The starting design is a nanobody of 123 residues, modelled against a shikimate kinase from Bacillaceae, where it sits on a helical surface and an adjoining loop. Every structure and every verdict on binding here comes from calculation, not measurement. Residues are numbered sequentially along each chain, without an antibody numbering scheme.

Target sequence: MGIVYLIGFMGSGKSTVGKKLGNVLQLPHVDMDSFIEEQTLRSISTIFSEMGENTFRNYESDVLKKIEHGVVSTGGGIVERRENIEWMKAKGTVIYLRTTFSEITNRLHNDSLRPLWKKSVSERRQLFEHRCDLYESFADYVVDTDNKGTKEIAEEIDRLLNNYI

Starting design: QVQLQESGGGLVQAGGSLRLSCAASGRTSIISVIGWFRQAPGKEREFVTAIATILGPTNYADSVKGRFTISRDNAKNTAYLQMNSLKPEDTAVYYCAGLVRGDYRREESYSYWGQGTQVTVSS

The predicted pose of the binder on its target:
Amino acid sequence: MGIVYLIGFMGSGKSTVGKKLGNVLQLPHVDMDSFIEEQTLRSISTIFSEMGENTFRNYESDVLKKIEHGVVSTGGGIVERRENIEWMKAKGTVIYLRTTFSEITNRLHNDSLRPLWKKSVSERRQLFEHRCDLYESFADYVVDTDNKGTKEIAEEIDRLLNNYI
Amino acid sequence: QVQLQESGGGLVQAGGSLRLSCAASGRTSIISVIGWFRQAPGKEREFVTAIATILGPTNYADSVKGRFTISRDNAKNTAYLQMNSLKPEDTAVYYCAGLVRGDYRREESYSYWGQGTQVTVSS
């Protein structure tokens, strides 16, 4: 049984889709951000502010390598390191949950907990465009999420995985 | 389906040392954090220290920093609490606990508990 990695920008629904997809595929679901918090004994916000982003990326890469099967909901920045991309492509199937910037903006309108979303609108758009280029470049499959429910997206992913015998 | 068993408690004079052990058996791979809590007579149970089982970071309550050290032997599925420079205020029943998911500082988050071991520090 292999690994299914969900990649995509913050607010794309990776965690909720991942949980539903785990149920559909009868596989365990791992949310990497939650796992990092448990294994560092710190919130992600605290890691960024007290230890820096590079330390968070080190933890992220370490945790990624410890996950051996299931549906894995990754953080939006997992693609910032080439080693993470190479690991995911070697170990499993990478699904990009593609969400438009306007929909991300609507979903995150009042979100104050995400360090990288606290930037200006211009900085947020630049981050979005940079990361979307990376997601598109490395994903095995792309699933558009705008105007779709979590269940519908999970079932679309299931059909994609089964159609490639 | 996890069992935890503490050992190593006892009577010690102030300034002395003890080492507690927490042996885990059963489906131990589901435990993400091992914590130690303590309850003094007439007081609420309080957080002492924790260790993350995969990445290894530790955390300590302020009252024990610099005196207590938590460690783990993965081959034996055993966590240790080395208690140095003991004070009468450290007198309590010490509990080992296993966390599957949640906030490691909150006792309510822990799914598995040992029976407790008495530590008594005499002046």
């Amino acid at each position: 049984m292999g690994i299914v990695y969900l990649i995509g920008f913050m607010g794309s629904g990776k965690s909720t889709v991942g949980k539903k997809l785990g149920n559909v595929l009868q596989l365990p679901h791992v949310d990497m951000d939650s796992f990092i918090e448990e294994q560092t004994l710190r919130s992600i916000s605290t890691i960024f502010s007290e230890m820096g982003e590079n330390t968070f990326r080190n933890y992220e890469s370490d945790v990624l390598k410890k996950i051996e099967h299931g549906v894995v909901s990754t953080g939006g920045g997992i693609v910032e390191r080439r080693e993470n991309i190479e690991w995911m492509k070697a170990k499993g199937t990478v699904i990009y949950l593609r969400t438009t910037f306007s929909e991300i903006t609507n979903r995150l309108h009042n979100d104050s907990l995400r360090p990288l979303w606290k930037k200006s609108v211009s900085e947020r758009r630049q981050l979005f465009e940079h990361r979307c280029d990376l997601y598109e470049s490395f994903a095995d499959y792309v699933v558009d999420t705008d105007n779709k429910g979590t269940k519908e997206i999970a079932e679309e992913i299931d059909r994609l995985l089964n159609n490639y015998i | 389906q996890v069992q935890l068993q503490e050992s190593g408690g006892g009577l010690v004079q102030a300034g002395g040392s003890l080492r507690l052990s927490c042996a885990a058996s059963g489906r131990t791979s589901i435990i993400s954090v091992i914590g130690w809590f303590r309850q003094a007579p007439g007081k609420e149970r309080e957080f002492v220290t924790a260790i993350a089982t995969i990445l290894g970071p530790t955390n300590y309550a302020d009252s024990v920093k610099g005196r207590f050290t938590i460690s783990r032997d993965n081959a034996k599925n055993t966590a240790y609490l080395q208690m140095n420079s003991l004070k009468p205020e450290d007198t309590a029943v010490y509990y080992c606990a296993g966390l599957v998911r949640g906030d490691y500082r909150r006792e309510e988050s822990y799914s598995y508990w040992g029976q407790g071991t008495q530590v008594t520090v005499s002046s």

The nanobody gathers around the target's Gln39, which forms hydrogen bonds with the backbone of Ser32 in CDR1 and of Ile54 and Leu55 in CDR2. In CDR3, Arg101 makes a salt bridge with the target's Glu38, while Tyr104 joins Val33 and Ala52 against the target's loop residue Leu41. Each variant is compared with the template, the best design so far.

The first variant, G102K with Y104N, is predicted to destabilize the complex. Gly102 only grazes the target's Glu38, whereas Tyr104 packs against Leu41 and hydrogen-bonds to its backbone. The variant has no reliable pose, so any pairing of lysine with Glu38 apparently fails to offset the other changes.

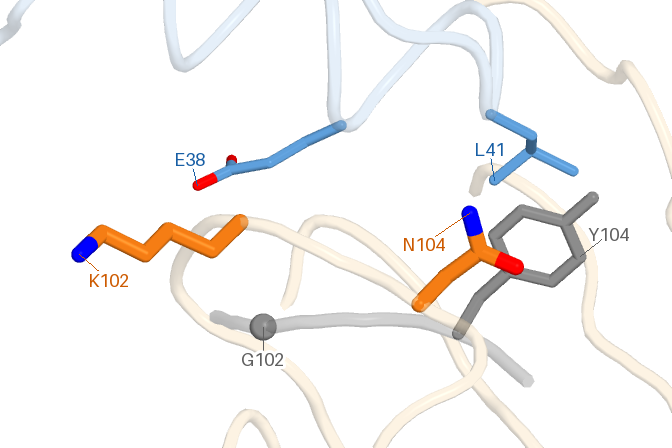
Y104N and G102K near Glu38 and Leu41, with old side chains in gray, new ones in orange and target residues in blue. Throughout, dashed lines are the polar contacts of just the one model drawn; the text goes by what most predictions agree on, which may be fewer bonds.

T53A with R101W is disfavored by the calculation. Thr53 in CDR2 hardly meets the target's Gln39, but tryptophan gives up the charge that pairs Arg101 with Glu38. The nanobody cannot be placed with confidence, and the two effects cannot be separated.

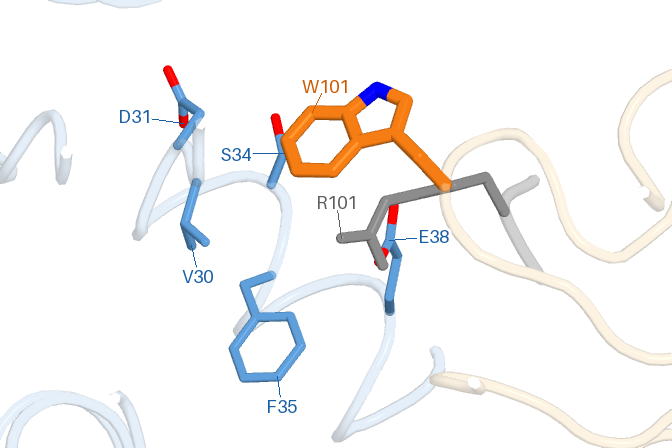
R101W beside the target's Ser34, Phe35 and Glu38.

Combining I54F and L55F is expected to reduce affinity. Both original residues lie against the target's Gln39, and Ile54 also reaches Phe35 and Lys66. Two adjacent rings may crowd this part of CDR2, though no dependable pose emerges to show it.

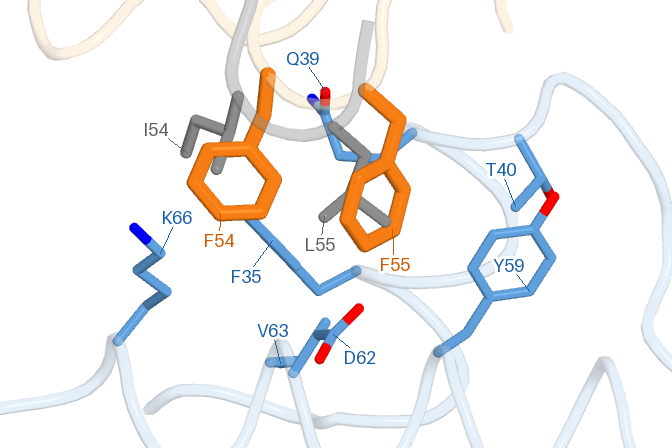
I54F and L55F with the target's Phe35, Gln39, Tyr59 and Lys66.

S32N with Y104N is predicted to destabilize the complex. Ser32 binds the target's Gln39 through its backbone, which asparagine could in principle preserve, but the loss of Tyr104 again removes a ring from Leu41. The binding mode becomes uncertain.

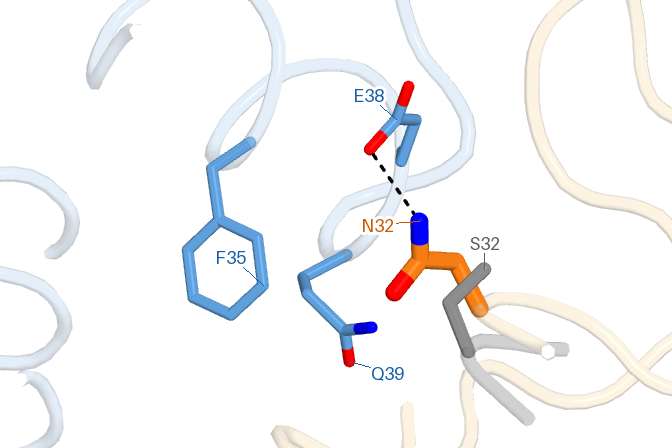
S32N near the target's Phe35, Glu38 and Gln39.

The calculation disfavors R101G alone. Glycine can supply neither the packing nor the salt bridge that arginine offers the target's Glu38, and no convincing pose remains. The starting interface therefore seems to depend on this side chain.

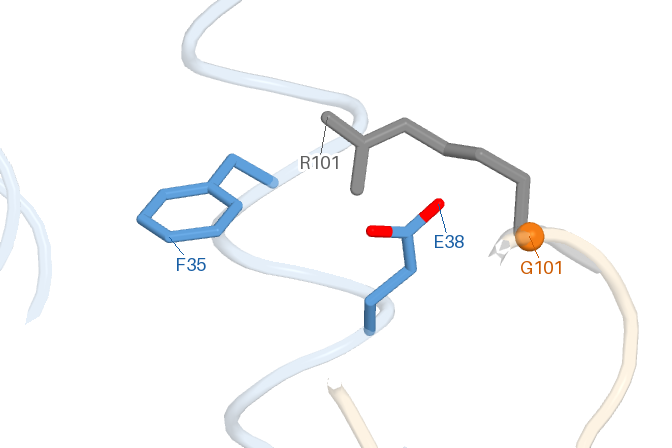
R101G near the target's Phe35 and Glu38, with the variant laid onto the template's pose.

T53D with R101D is expected to lower affinity. One aspartate replaces a marginal contact with the target's Gln39, and the other turns the partner of Glu38 from positive to negative. Repulsion is plausible, although the pose is too uncertain to confirm it.

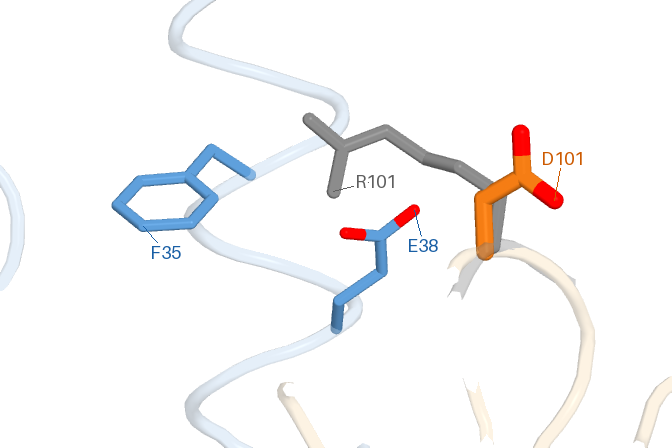
R101D near the target's Phe35 and Glu38, with the variant laid onto the template's pose.

The pair A52G and L55F is disfavored. Glycine removes the methyl group with which Ala52 meets the target's Gln39 and Leu41, while phenylalanine enlarges another contact with Gln39. Without a trustworthy pose, neither edit can be singled out.

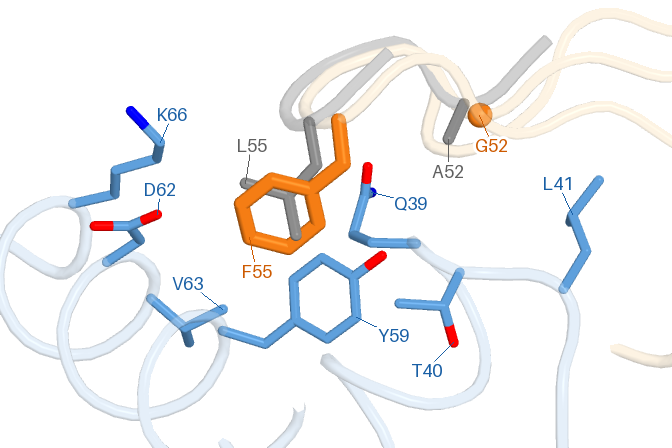
A52G and L55F with the target's Gln39, Thr40, Leu41 and Tyr59.

The single edit I54T is predicted to destabilize the complex, and leaves the pose unresolved. Threonine keeps the branching of isoleucine but is smaller and polar, which suggests that the patch formed by the target's Phe35, Gln39 and Lys66 needs a fuller hydrocarbon surface.

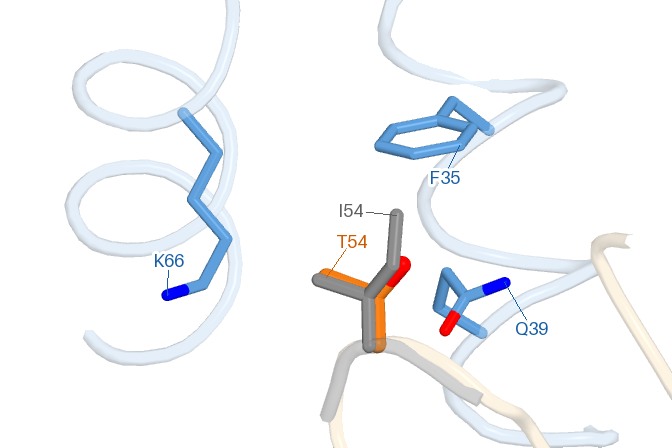
I54T beside the target's Phe35, Gln39 and Lys66.

T53I with R101L is expected to reduce affinity. Isoleucine adds bulk at a faint contact with the target's Gln39, and leucine offers Glu38 hydrocarbon without charge. No reliable pose results, consistent with the template's reliance on the salt bridge.

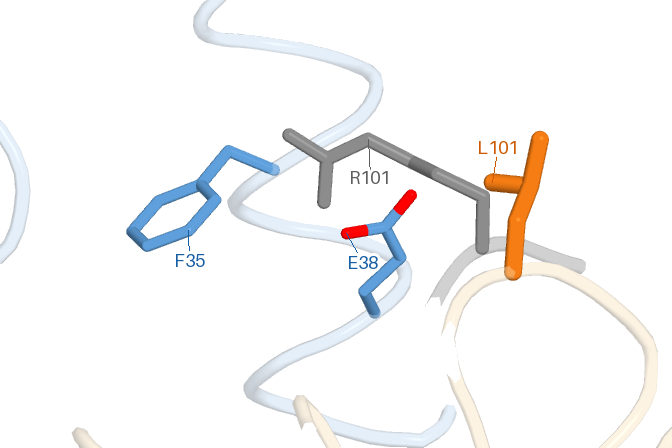
R101L near the target's Phe35 and Glu38.

G102Y is disfavored by the calculation. Glycine makes only a glancing contact with the target's Glu38, and the tyrosine variant cannot be positioned reliably. The contacts do not explain this; CDR3 may need the space or backbone freedom that glycine provides.

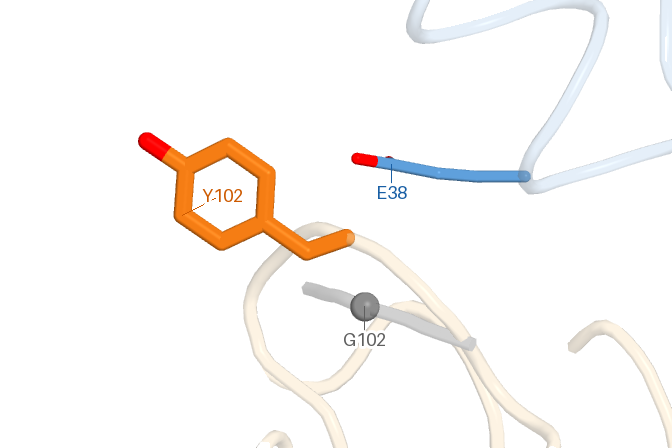
G102Y near the target's Glu38.

Together, S32D and L55N are predicted to destabilize the complex. Both positions hold the target's Gln39 through their backbones, and the variant has no well-defined pose. Aspartate may bring a negative charge too near Glu38, while asparagine sacrifices the nonpolar surface of leucine.

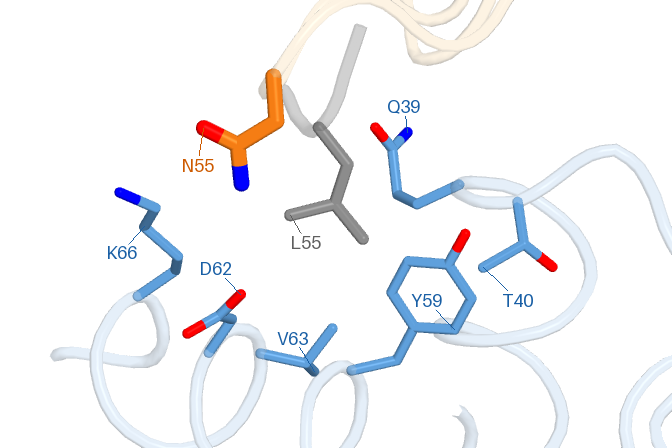
L55N near the target's Gln39, Thr40 and Tyr59, with the variant laid onto the template's pose.

L55F with R101G is predicted to stabilize the complex and becomes the template. Phe55 keeps the backbone hydrogen bond to the target's Gln39 and extends its packing to Thr40, Tyr59, Asp62 and Val63, while Gly101 scarcely reaches Glu38. The nanobody shifts: its Arg27 and Ser29 meet the target's His69 and Glu68, respectively, but Val33 and Ala52 leave Leu41, and Tyr104 loses its hydrogen bond. Since R101G alone is disfavored, the ring appears to compensate for the missing salt bridge. Its benefit depends on context, however, as both earlier pairs containing L55F are disfavored.

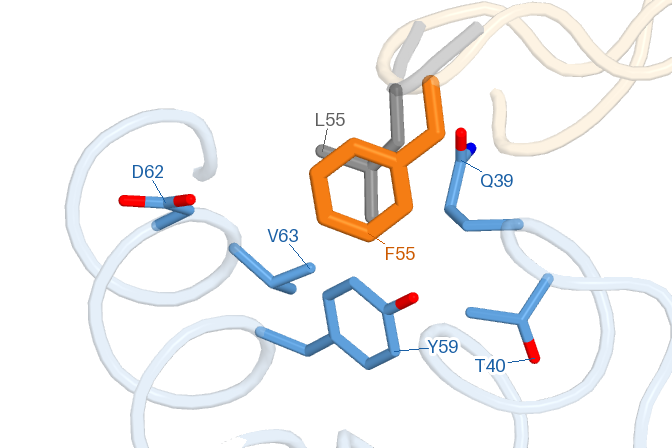
L55F among the target's Gln39, Thr40, Tyr59, Asp62 and Val63.

On this template, A52S is expected to reduce affinity sharply. Ala52 packs against the target's Gln39, and adding one hydroxyl leaves no credible pose. The site may be too tight for it, or may bury it without a hydrogen-bonding partner.

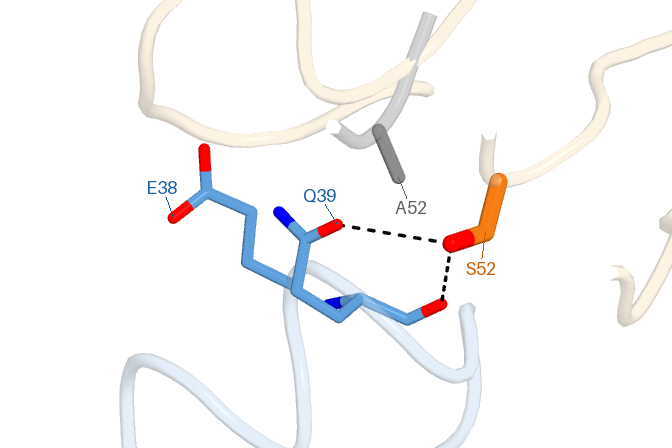
A52S near the target's Glu38 and Gln39.

P57S is favored by the calculation and is carried forward. Proline in CDR2 only packs against the target's Gln39, Thr40 and Leu41; serine keeps the latter two contacts and hydrogen-bonds to the backbone of Gln39, a likely source of the gain. The pose shifts again, returning Val33 to Leu41, bringing Phe55 against the target's Phe35, and releasing the contacts of Arg27 and Ser29.

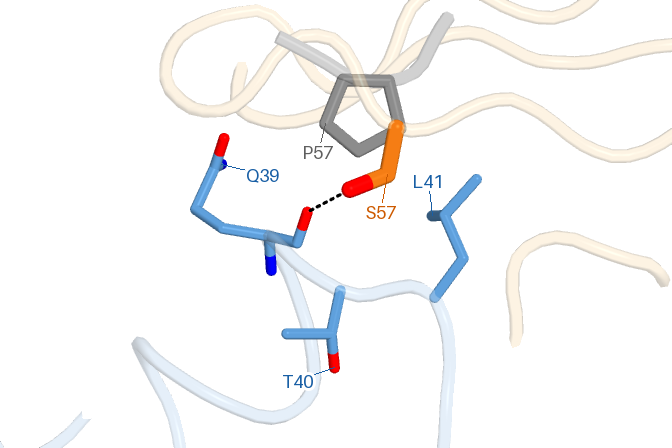
P57S beside the target's Gln39, Thr40 and Leu41.

S32T is predicted to leave affinity about the same, so the template keeps serine. Threonine preserves the backbone hydrogen bond to the target's Gln39 and adds packing and a hydrogen bond with Glu38. These extra contacts bring no evident advantage.

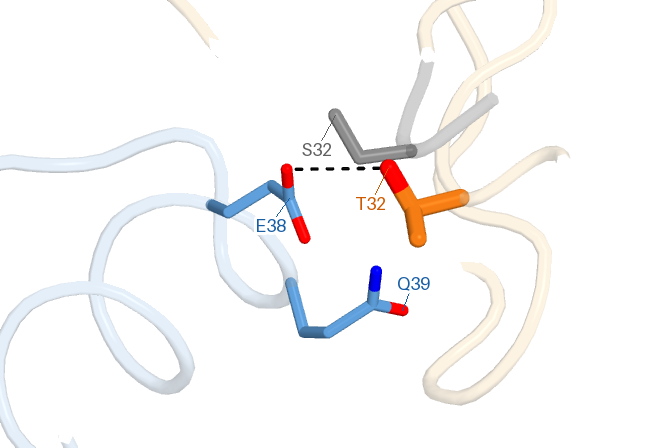
S32T beside the target's Glu38 and Gln39.

Y104G with R105L is expected to enhance affinity, and both edits enter the template. Tyr104 packs against the target's Leu41 and Arg105 has no consistent contact, whereas both replacements merely brush Leu41. The gains lie elsewhere: Ser32 hydrogen-bonds to the target's Glu38, Ala50 packs against Leu41, and the backbone of Thr58 hydrogen-bonds to Arg42. A less bulky CDR3 may let the other loops settle, though neither edit is isolated. The earlier Y104N variants are disfavored, but they carry other edits and start from a pose in which the tyrosine still makes its hydrogen bond.

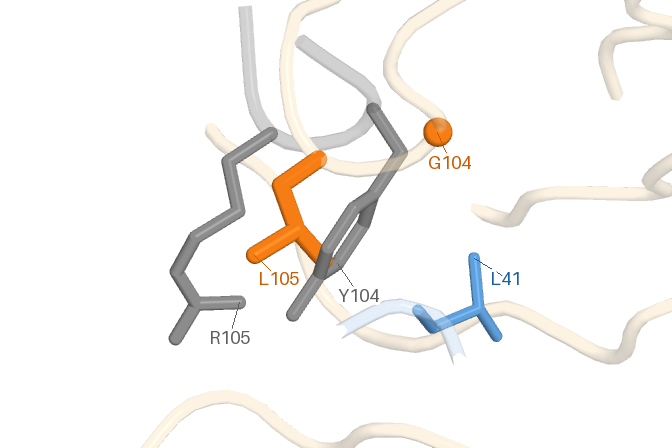
Y104G and R105L near the target's Leu41.

S32R with S57L is predicted to destabilize the complex. The nanobody takes a different pose, in which Arg32 has no lasting contact and Leu57 lies against the target's Phe35, Glu38 and Gln39. The hydrogen bonds from both serines are lost, suggesting that small hydroxyl side chains suit these positions better.

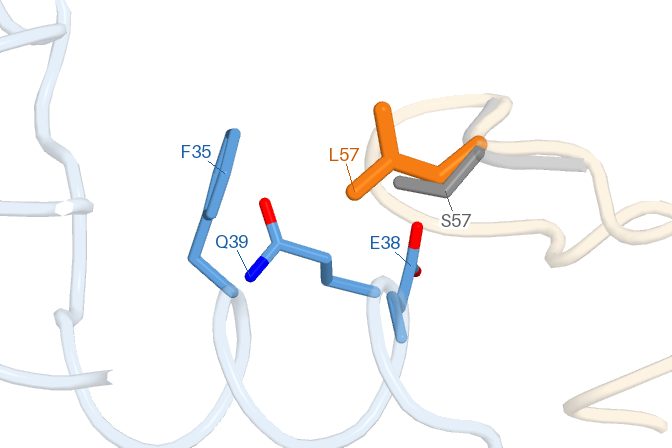
S57L near the target's Phe35, Glu38 and Gln39, with the old binder laid onto the new pose.

The best design overall carries L55F, P57S, R101G, Y104G and R105L. The calculation favors it over the start by a large margin and models its interface with confidence.

Final design: QVQLQESGGGLVQAGGSLRLSCAASGRTSIISVIGWFRQAPGKEREFVTAIATIFGSTNYADSVKGRFTISRDNAKNTAYLQMNSLKPEDTAVYYCAGLVGGDGLREESYSYWGQGTQVTVSS

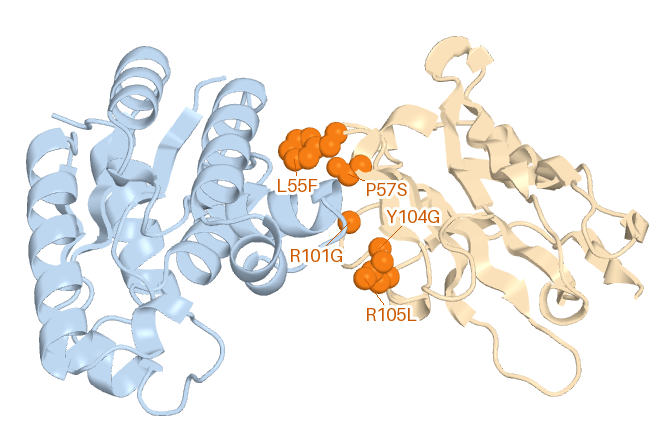
The final complex, with the target in pale blue, the binder in pale orange and the side chains that differ from the start as orange spheres.

For this target, the predictions favor an interface carried by CDR2 and centred on the target's Gln39, which is held by backbone hydrogen bonds from binder positions 32, 54 and 55. They favor alanine at 52, isoleucine at 54, and phenylalanine at 55, where the ring spans the target's Phe35, Gln39, Thr40, Tyr59 and Val63. Small hydroxyl side chains suit positions 32 and 57, bonding to the target's Glu38 and the backbone of Gln39. The binder's Val33, Ala50 and Asn59 cover the target's Leu41, and Thr58 holds Arg42. CDR3 can be lean, with Leu99 and the backbone of Gly102 meeting Glu38.

The predictions argue against polar replacements at 52 or 54, a bulky residue at 102, and enlarging 32 and 57 together. They also disfavor giving up the salt bridge from Arg101 unless another contact, such as the ring at 55, takes over its share of the interface.